Client: My target is a D-Ala-D-Ala carboxypeptidase family metallohydrolase from Leptospira: MEKFLRDHKVLSVVPAEQLLRQGTDWRQTESQPFAIPPRDIWPNILSTLRVIRDLILPEIGPVTVVSGFREAEYNRKAGGAKSSRHLQFSALDMIPDSEIDSVHLKEKLFVIWQKEGSARKIGVGLYSRNRFHIDTLGFRKWEK

The starting design is a 64-residue minibinder: MTKREEALEDNRAYSEIAQALGFPFRTAREFRIVMDEIIIDYGNDPADFDAVFASGAFDEFLPQ

Computed backbone of the complex, before any changes:
């Protein structure tokens, strides 16, 4: 994984092991803390990591990934959508390392999405407690 | 049992769950983010853990 990310110049975007986190509720769902995506879908994360590197980090600062690749069993037990982009290794759920307030986080994410989202096929979601979702499998936004 | 005593008892269990997600953590902030999500996943309030976190009880999970 790290050599793959390095070769595509995205190794320093987030710690590589965070991309493999299924979720913080791994114990409650009787799952594993990490899962390794099949190698043939590894390229799917590249466009998402480029969005984070080029658009998210400059405006929001460093982020912690709390969910990356999900296996179908974990995603089902955790209540994830059947068509979750986490299953395709395209989505990351993150929380800003800074203590940015939720109004400013929303404003920054939606400005980025409005400007770049169509060209880059950005899905952006906002959740409680400053958790946000980025994928690159469709131009859309939501709040929960 | 007080909320503080409950937080101390739960602290060990949550730390072990967090540790499986990345040990050592790069910063105290990264660790607290993961811990807060775990606390919420169990239906509890992260604010009840502020005093335990501030005490340095978690320093063993941080980078040297």
């Amino acid at each position: 994984m790290e050599k793959f990310l390095r070769d595509h110049k995205v190794l320093s975007v987030v710690p590589a092991e965070q991309l493999l986190r299924q979720g913080t509720d791994w114990r409650q769902t009787e799952s594993q803390p990490f899962a390794i995506p099949p190698r043939d879908i590894w390229p799917n994360i590249l466009s998402t990591l480029r969005v984070i590197r080029d658009l998210i980090l400059p405006e929001i600062g460093p982020v912690t990934v709390v969910s990356g690749f999900r296996e179908a069993e974990y995603n089902r037990k955790a209540g994830g959508a059947k068509s979750s982009r986490h299953l395709q290794f395209s989505a990351l759920d993150m929380i800003p390392d800074s203590e940015i307030d939720s109004v400013h986080l929303k404003e920054k994410l939606f400005v980025i999405w409005q400007k770049e989202g169509s060209a880059r096929k950005i899905g952006v979601g906002l959740y409680s407690r400053n958790r946000f979702h980025i994928d690159t499998l469709g131009f859309r936004k939501w709040e929960k | 049992m007080t909320k503080r005593e409950e937080a101390l008892e739960d602290n060990r269990a949550y730390s072990e769950i967090a540790q499986a997600l990345g040990f050592p953590f790069r910063t105290a902030r990264e660790f607290r983010i993961v811990m807060d999500e775990i606390i919420i996943d169990y239906g509890n309030d992260p604010a009840d853990f502020d005093a335990v976190f501030a005490s340095g009880a978690f320093d063993e999970f941080l980078p040297q």

How does it sit?

Consultant: Every structure and binding change here comes from computation, not measurement. On the binder's first helix, Ile17, Ala20 and Leu21 gather around target Trp26. Along its second, Glu30, Asp36 and Glu37 pair with target Arg21, Arg129 and Arg131 respectively, while Ile33 rests against target Thr64 and Ile95.

Client: Binder Glu30 also hydrogen-bonds to target Gln18. Would the E30L design be preferred over the starting one?

Consultant: No, the starting design is predicted to bind far better. The variant has no reliable placement, probably because leucine can supply neither the hydrogen bond nor the salt bridge.

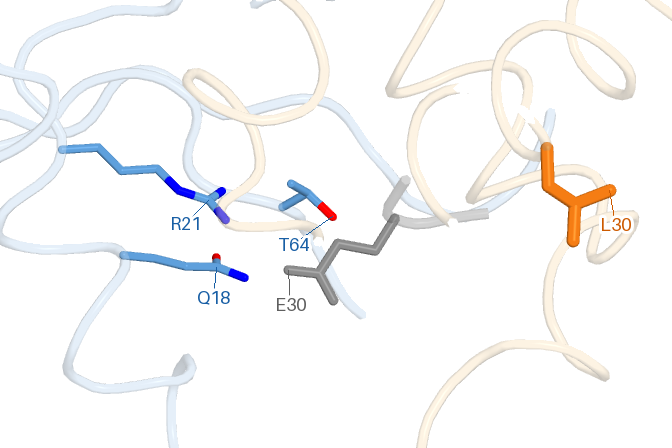
E30L overlaid on the earlier pose, with the old side chain gray, the new one orange, and target Gln18, Arg21 and Thor64 blue. These views use one predicted model apiece and draw its polar contacts as dashes; the text follows the consensus of the predictions, so the two can differ.

Client: Arg26, in a binder loop, leans on target Pro15. Does R26V sacrifice binding strength?

Consultant: Yes, predicted strength falls sharply, and no clear pose emerges. Valine may be too short to reach that proline.

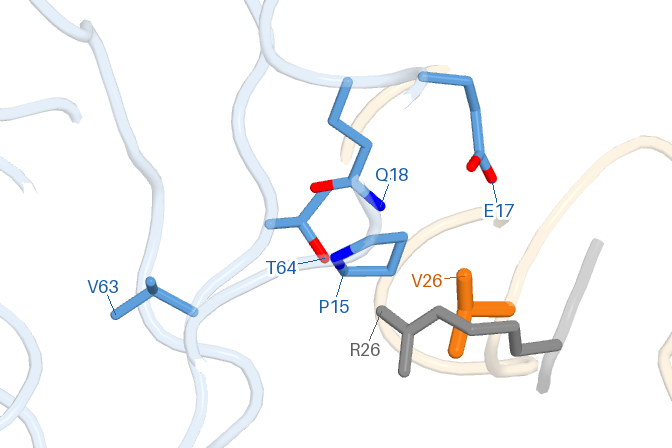
R26V overlaid on the earlier pose, near target Pro15, Glu17 and Gln18.

Client: Binder Asp41 hydrogen-bonds to target Thr24 and the backbone of Asp25, despite the neighboring like charge. Is binding better after D41H?

Consultant: No, it's predicted to be far worse, with the placement uncertain. Histidine removes the repulsion, but its ring probably fits those hydrogen bonds poorly.

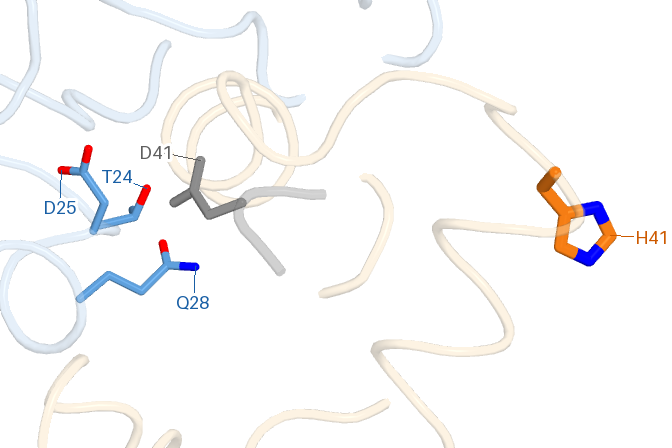
D41H overlaid on the earlier pose, beside target Thr24, Asp25 and Gln28.

Client: Binder Phe25 grazes target Arg21, and binder Arg29 hydrogen-bonds to the backbone of target Asp97. Could F25E with R29E cost the binder some grip?

Consultant: Yes, the modelled grip loosens greatly, leaving no dependable pose. Glutamate at 29 might repel Asp97, though either edit could be responsible.

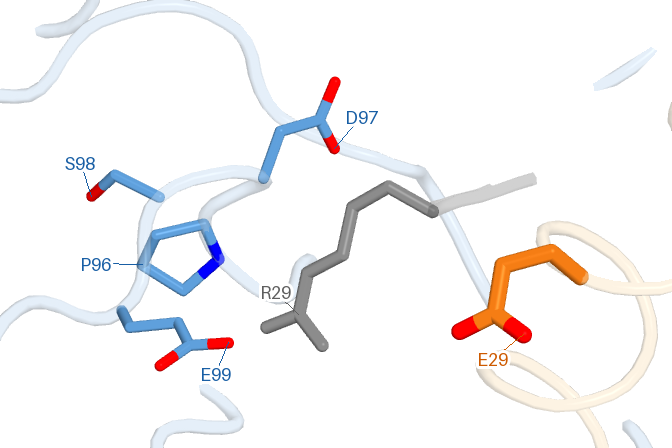
R29E overlaid on the earlier pose, near target Asp97 and Glu99.

Client: Binder Phe25 and Glu30 both meet target Arg21, one lightly and one through a salt bridge. Would F25Y with E30S be preferred over the best design so far?

Consultant: No, the starting design is expected to bind far better. This variant can't be placed with confidence. As with leucine, losing the charge at 30 is a plausible cause, but the tyrosine may contribute.

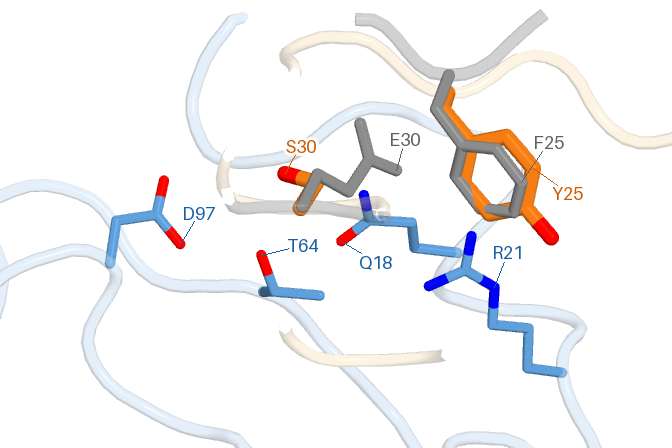
F25Y and E30S overlaid on the earlier pose, with target Gln18, Arg21, Thor64 and Asp97.

Client: Binder Asp36 forms a salt bridge with target Arg129. Does D36Q sacrifice strength?

Consultant: Yes, predicted strength drops, and the pose becomes doubtful. Glutamine can hydrogen-bond, but presumably misses the attraction between opposite charges.

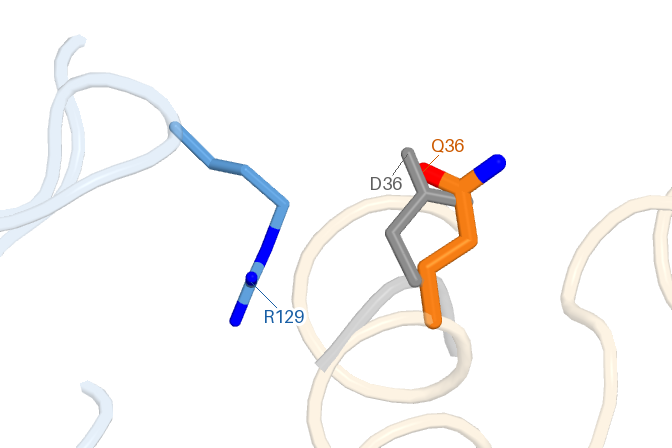
D36Q beside target Arg129.

Client: Glu6 and Glu9, on the binder's first helix, have no lasting contact with the target. Is binding better after E6R with E9A?

Consultant: Better, yes, in the prediction, so both edits carry forward. Neither new residue makes steady contact either, so contacts don't explain the gain. The pair might ease repulsion within an acidic helix.

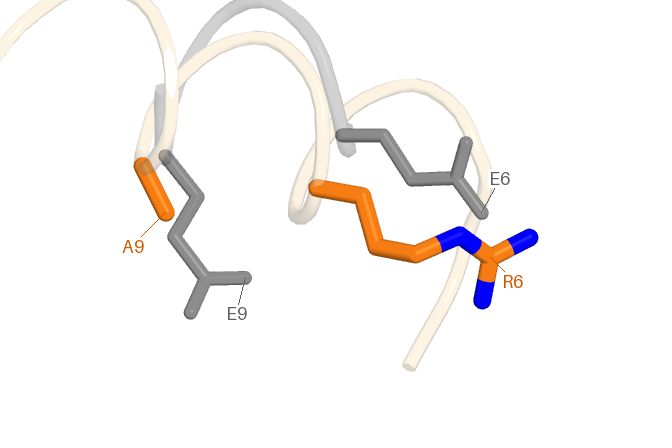
E6R and E9A, with no target residue close enough to draw.

Client: Binder Glu37 lies against target Thr24 and Ile95 and pairs with Arg131. Could adding E37Q cost some grip?

Consultant: Yes, the computed grip is far looser. The binder adopts a different pose, where Gln37 only brushes target Glu17 and Arg21. Glutamine is nearly the same size as glutamate, which suggests the charge helps hold the binder in position.

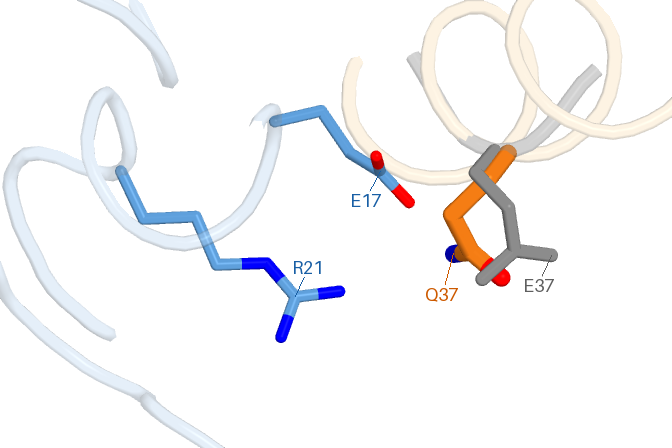
E37Q near target Glu17 and Arg21, with the old binder overlaid on the new pose.

Client: Binder Arg29 hydrogen-bonds to target Asp97, and binder Ile38 touches target Thr24. Would R29M with I38H be preferred?

Consultant: No, the best design so far is predicted to bind far better. The variant finds no convincing pose. Methionine's side chain can't donate that hydrogen bond, and histidine may fit poorly against Thr24, but their effects can't be separated.

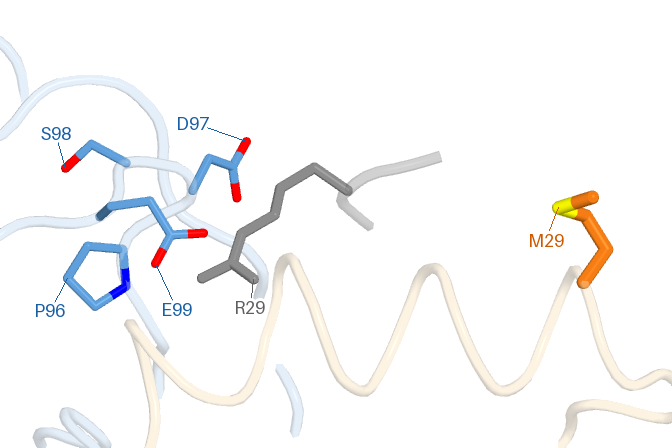
R29M overlaid on the earlier pose, near target Pro96 and Asp97.

Client: Binder Glu37 pairs with target Arg131, while binder Asp41 bonds to target Thr24 and Asp25. Does E37Q with D41S sacrifice strength?

Consultant: Yes, the predicted loss is large, and the placement unresolved. E37Q is already very costly alone, so this says little about serine.

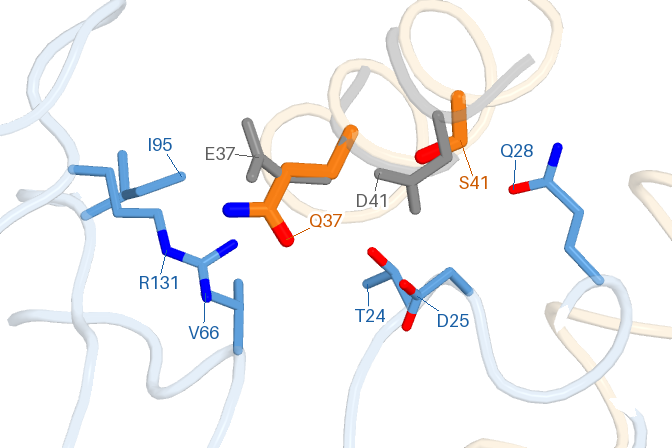
E37Q and D41S overlaid on the earlier pose, with target Thr24, Asp25, Ile95 and Arg131.

Client: Tyr42, on the binder's second helix, rests against target Gln28. Is binding better after Y42L, or not?

Consultant: It's computed to be far worse, without a trustworthy pose. The flat ring may give Gln28 a surface that branched leucine can't match.

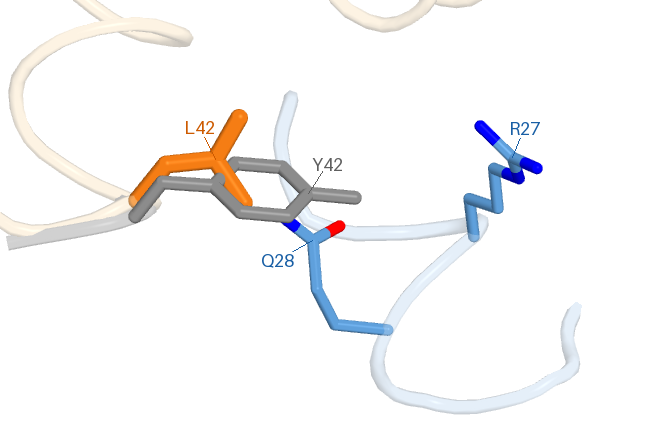
Y42L beside target Arg27 and Gln28.

Client: Ala57 sits in a binder loop without consistent target contact. Could A57E cost some grip?

Consultant: No, the predicted grip tightens greatly, and A57E joins E6R and E9A. Glu57 makes no steady contact itself, but contacts on the first helix change. Binder Asp10 gains a salt bridge with target Arg27, and binder Ala13 meets target Trp26. Binder Ile17 loses its backbone hydrogen bond to Trp26 and its contact with Arg27, while binder Ala20 leaves Trp26. That rearrangement may underlie the gain, though how the edit causes it is unclear.

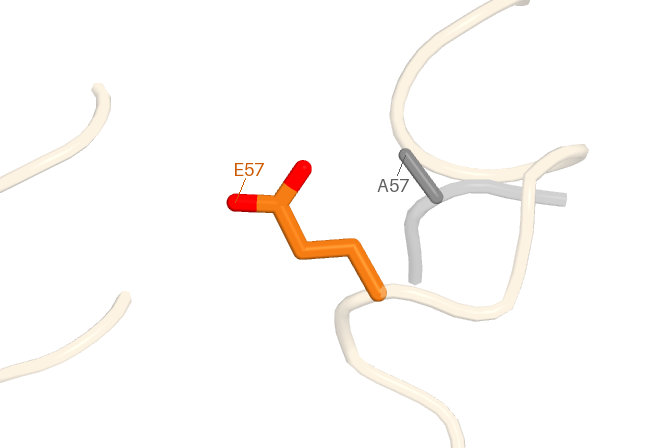
A57E, with no target residue close enough to draw.

Client: Val34, on the binder's second helix, only skims target Arg21, Thr24 and Thr64. Would the V34S design be preferred?

Consultant: No, the best design so far is expected to bind far better, even though Ser34 gains a hydrogen bond to Arg21. Perhaps that bond can't repay the loss of valine's nonpolar bulk.

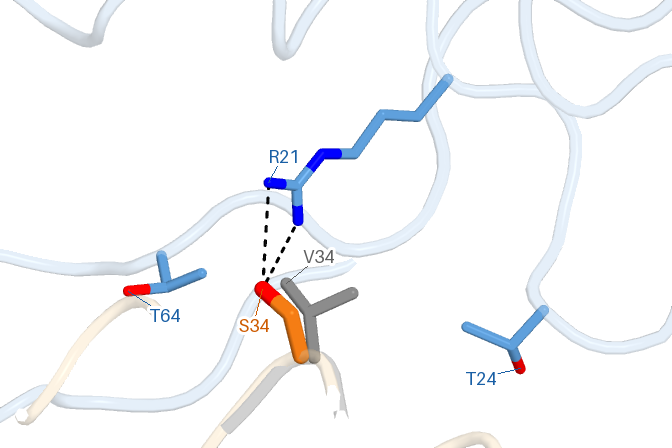
V34S among target Arg21, Thr24 and Thr64.

Client: Phe23, in a binder loop, nestles against target Glu17, Leu20 and Phe34. Does F23I sacrifice strength?

Consultant: Yes, much of the modelled strength goes, and the pose is uncertain. Isoleucine is also hydrophobic, so this patch probably favors the ring's size and shape.

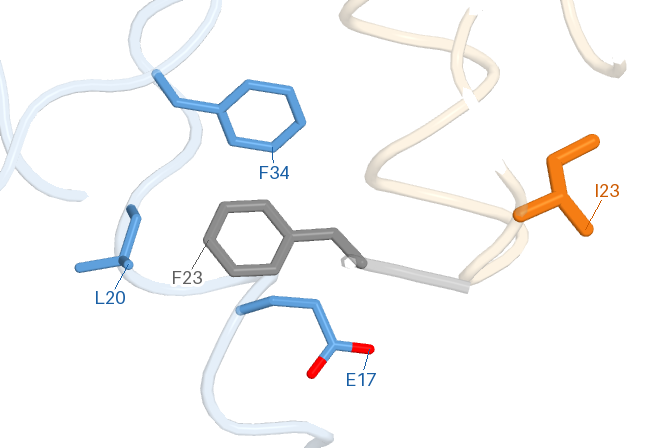
F23I overlaid on the earlier pose, against target Glu17, Leu20 and Phe34.

Client: Binder Arg29 contacts target Asp97, and binder Glu30 contacts target Gln18, Arg21 and now Thor64. Is binding better after R29K with E30R?

Consultant: No, it's predicted to be far worse, with no reliable placement. Arginine at 30 would face a like charge in Arg21. Losing the acid fits the leucine and serine results too, although lysine at 29 may share the blame.

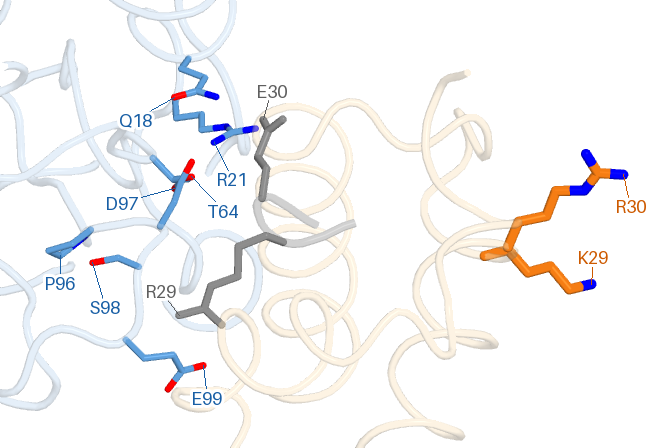
R29K and E30R overlaid on the earlier pose, with target Gln18, Arg21, Thor64 and Asp97.

Client: Binder Ile17 now touches target Trp26, Pro33 and Phe34, and binder Ala18 touches that same Phe34. Could I17M with A18T cost some grip?

Consultant: Yes, the predicted grip loosens. Met17 keeps only Pro33, and Thr18 hardly reaches Phe34. Binder Ala13 gains contact with target Arg27, but binder Phe23 and Asp41 lose their packing against target Leu20 and Asp25 respectively. Together the edits seem to disturb a close fit.

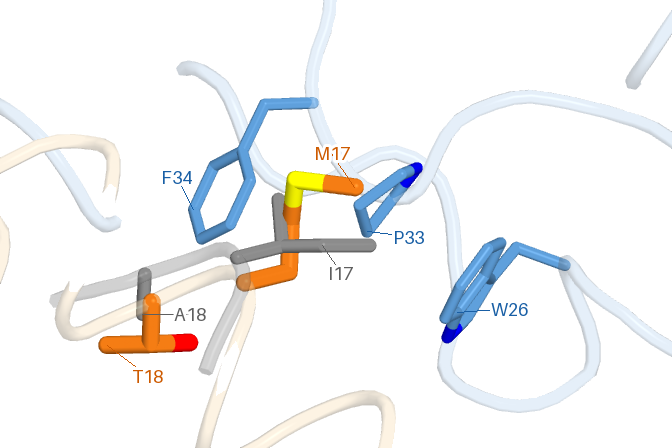
I17M and A18T beside target Trp26, Pro33 and Phe34.

Client: Which design comes out best overall?

Consultant: The one carrying E6R, E9A and A57E, which has a confidently modelled interface and is predicted to bind far better than the start: MTKRERALADNRAYSEIAQALGFPFRTAREFRIVMDEIIIDYGNDPADFDAVFASGEFDEFLPQ

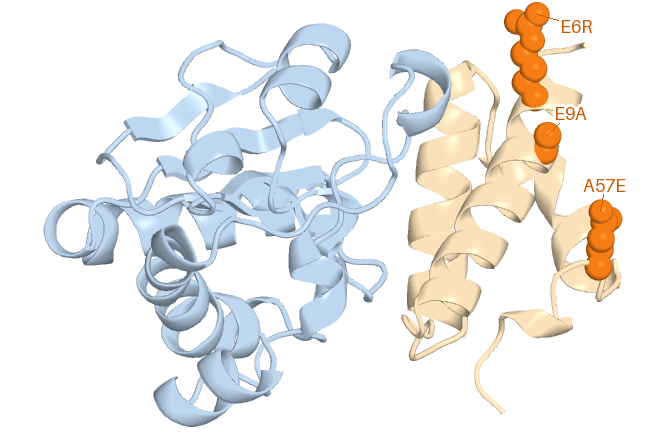
The whole final complex, with the target pale blue, the binder pale orange, and the side chains changed by E6R, E9A and A57E as orange spheres.

Client: So what does this target want from a binder?

Consultant: The predictions favor acids facing its arginines, above all binder Glu30 at target Arg21 and binder Glu37 at target Arg131. Binder Asp36 is preferred to glutamine, although its salt bridge is absent from the final interface. Binder Asp41 supplies hydrogen bonds to target Thr24 and Asp25, and binder Arg26 reaches target Pro15 and Glu17. Binder Asp10 and Arg29 add polar contacts, but no design isolates their value.

They also favor aromatic rings at binder positions 23 and 42, valine over serine at 34, and the Ile17 and Ala18 pair, which joins binder Tyr14 on the target's Trp26, Pro33 and Phe34 patch. They argue against neutralizing or reversing the interface acids, shortening binder Arg26, or trading those rings for aliphatic side chains. The predicted gains come from positions without steady target contact, so those are worth exploring while the contacting side chains stay intact.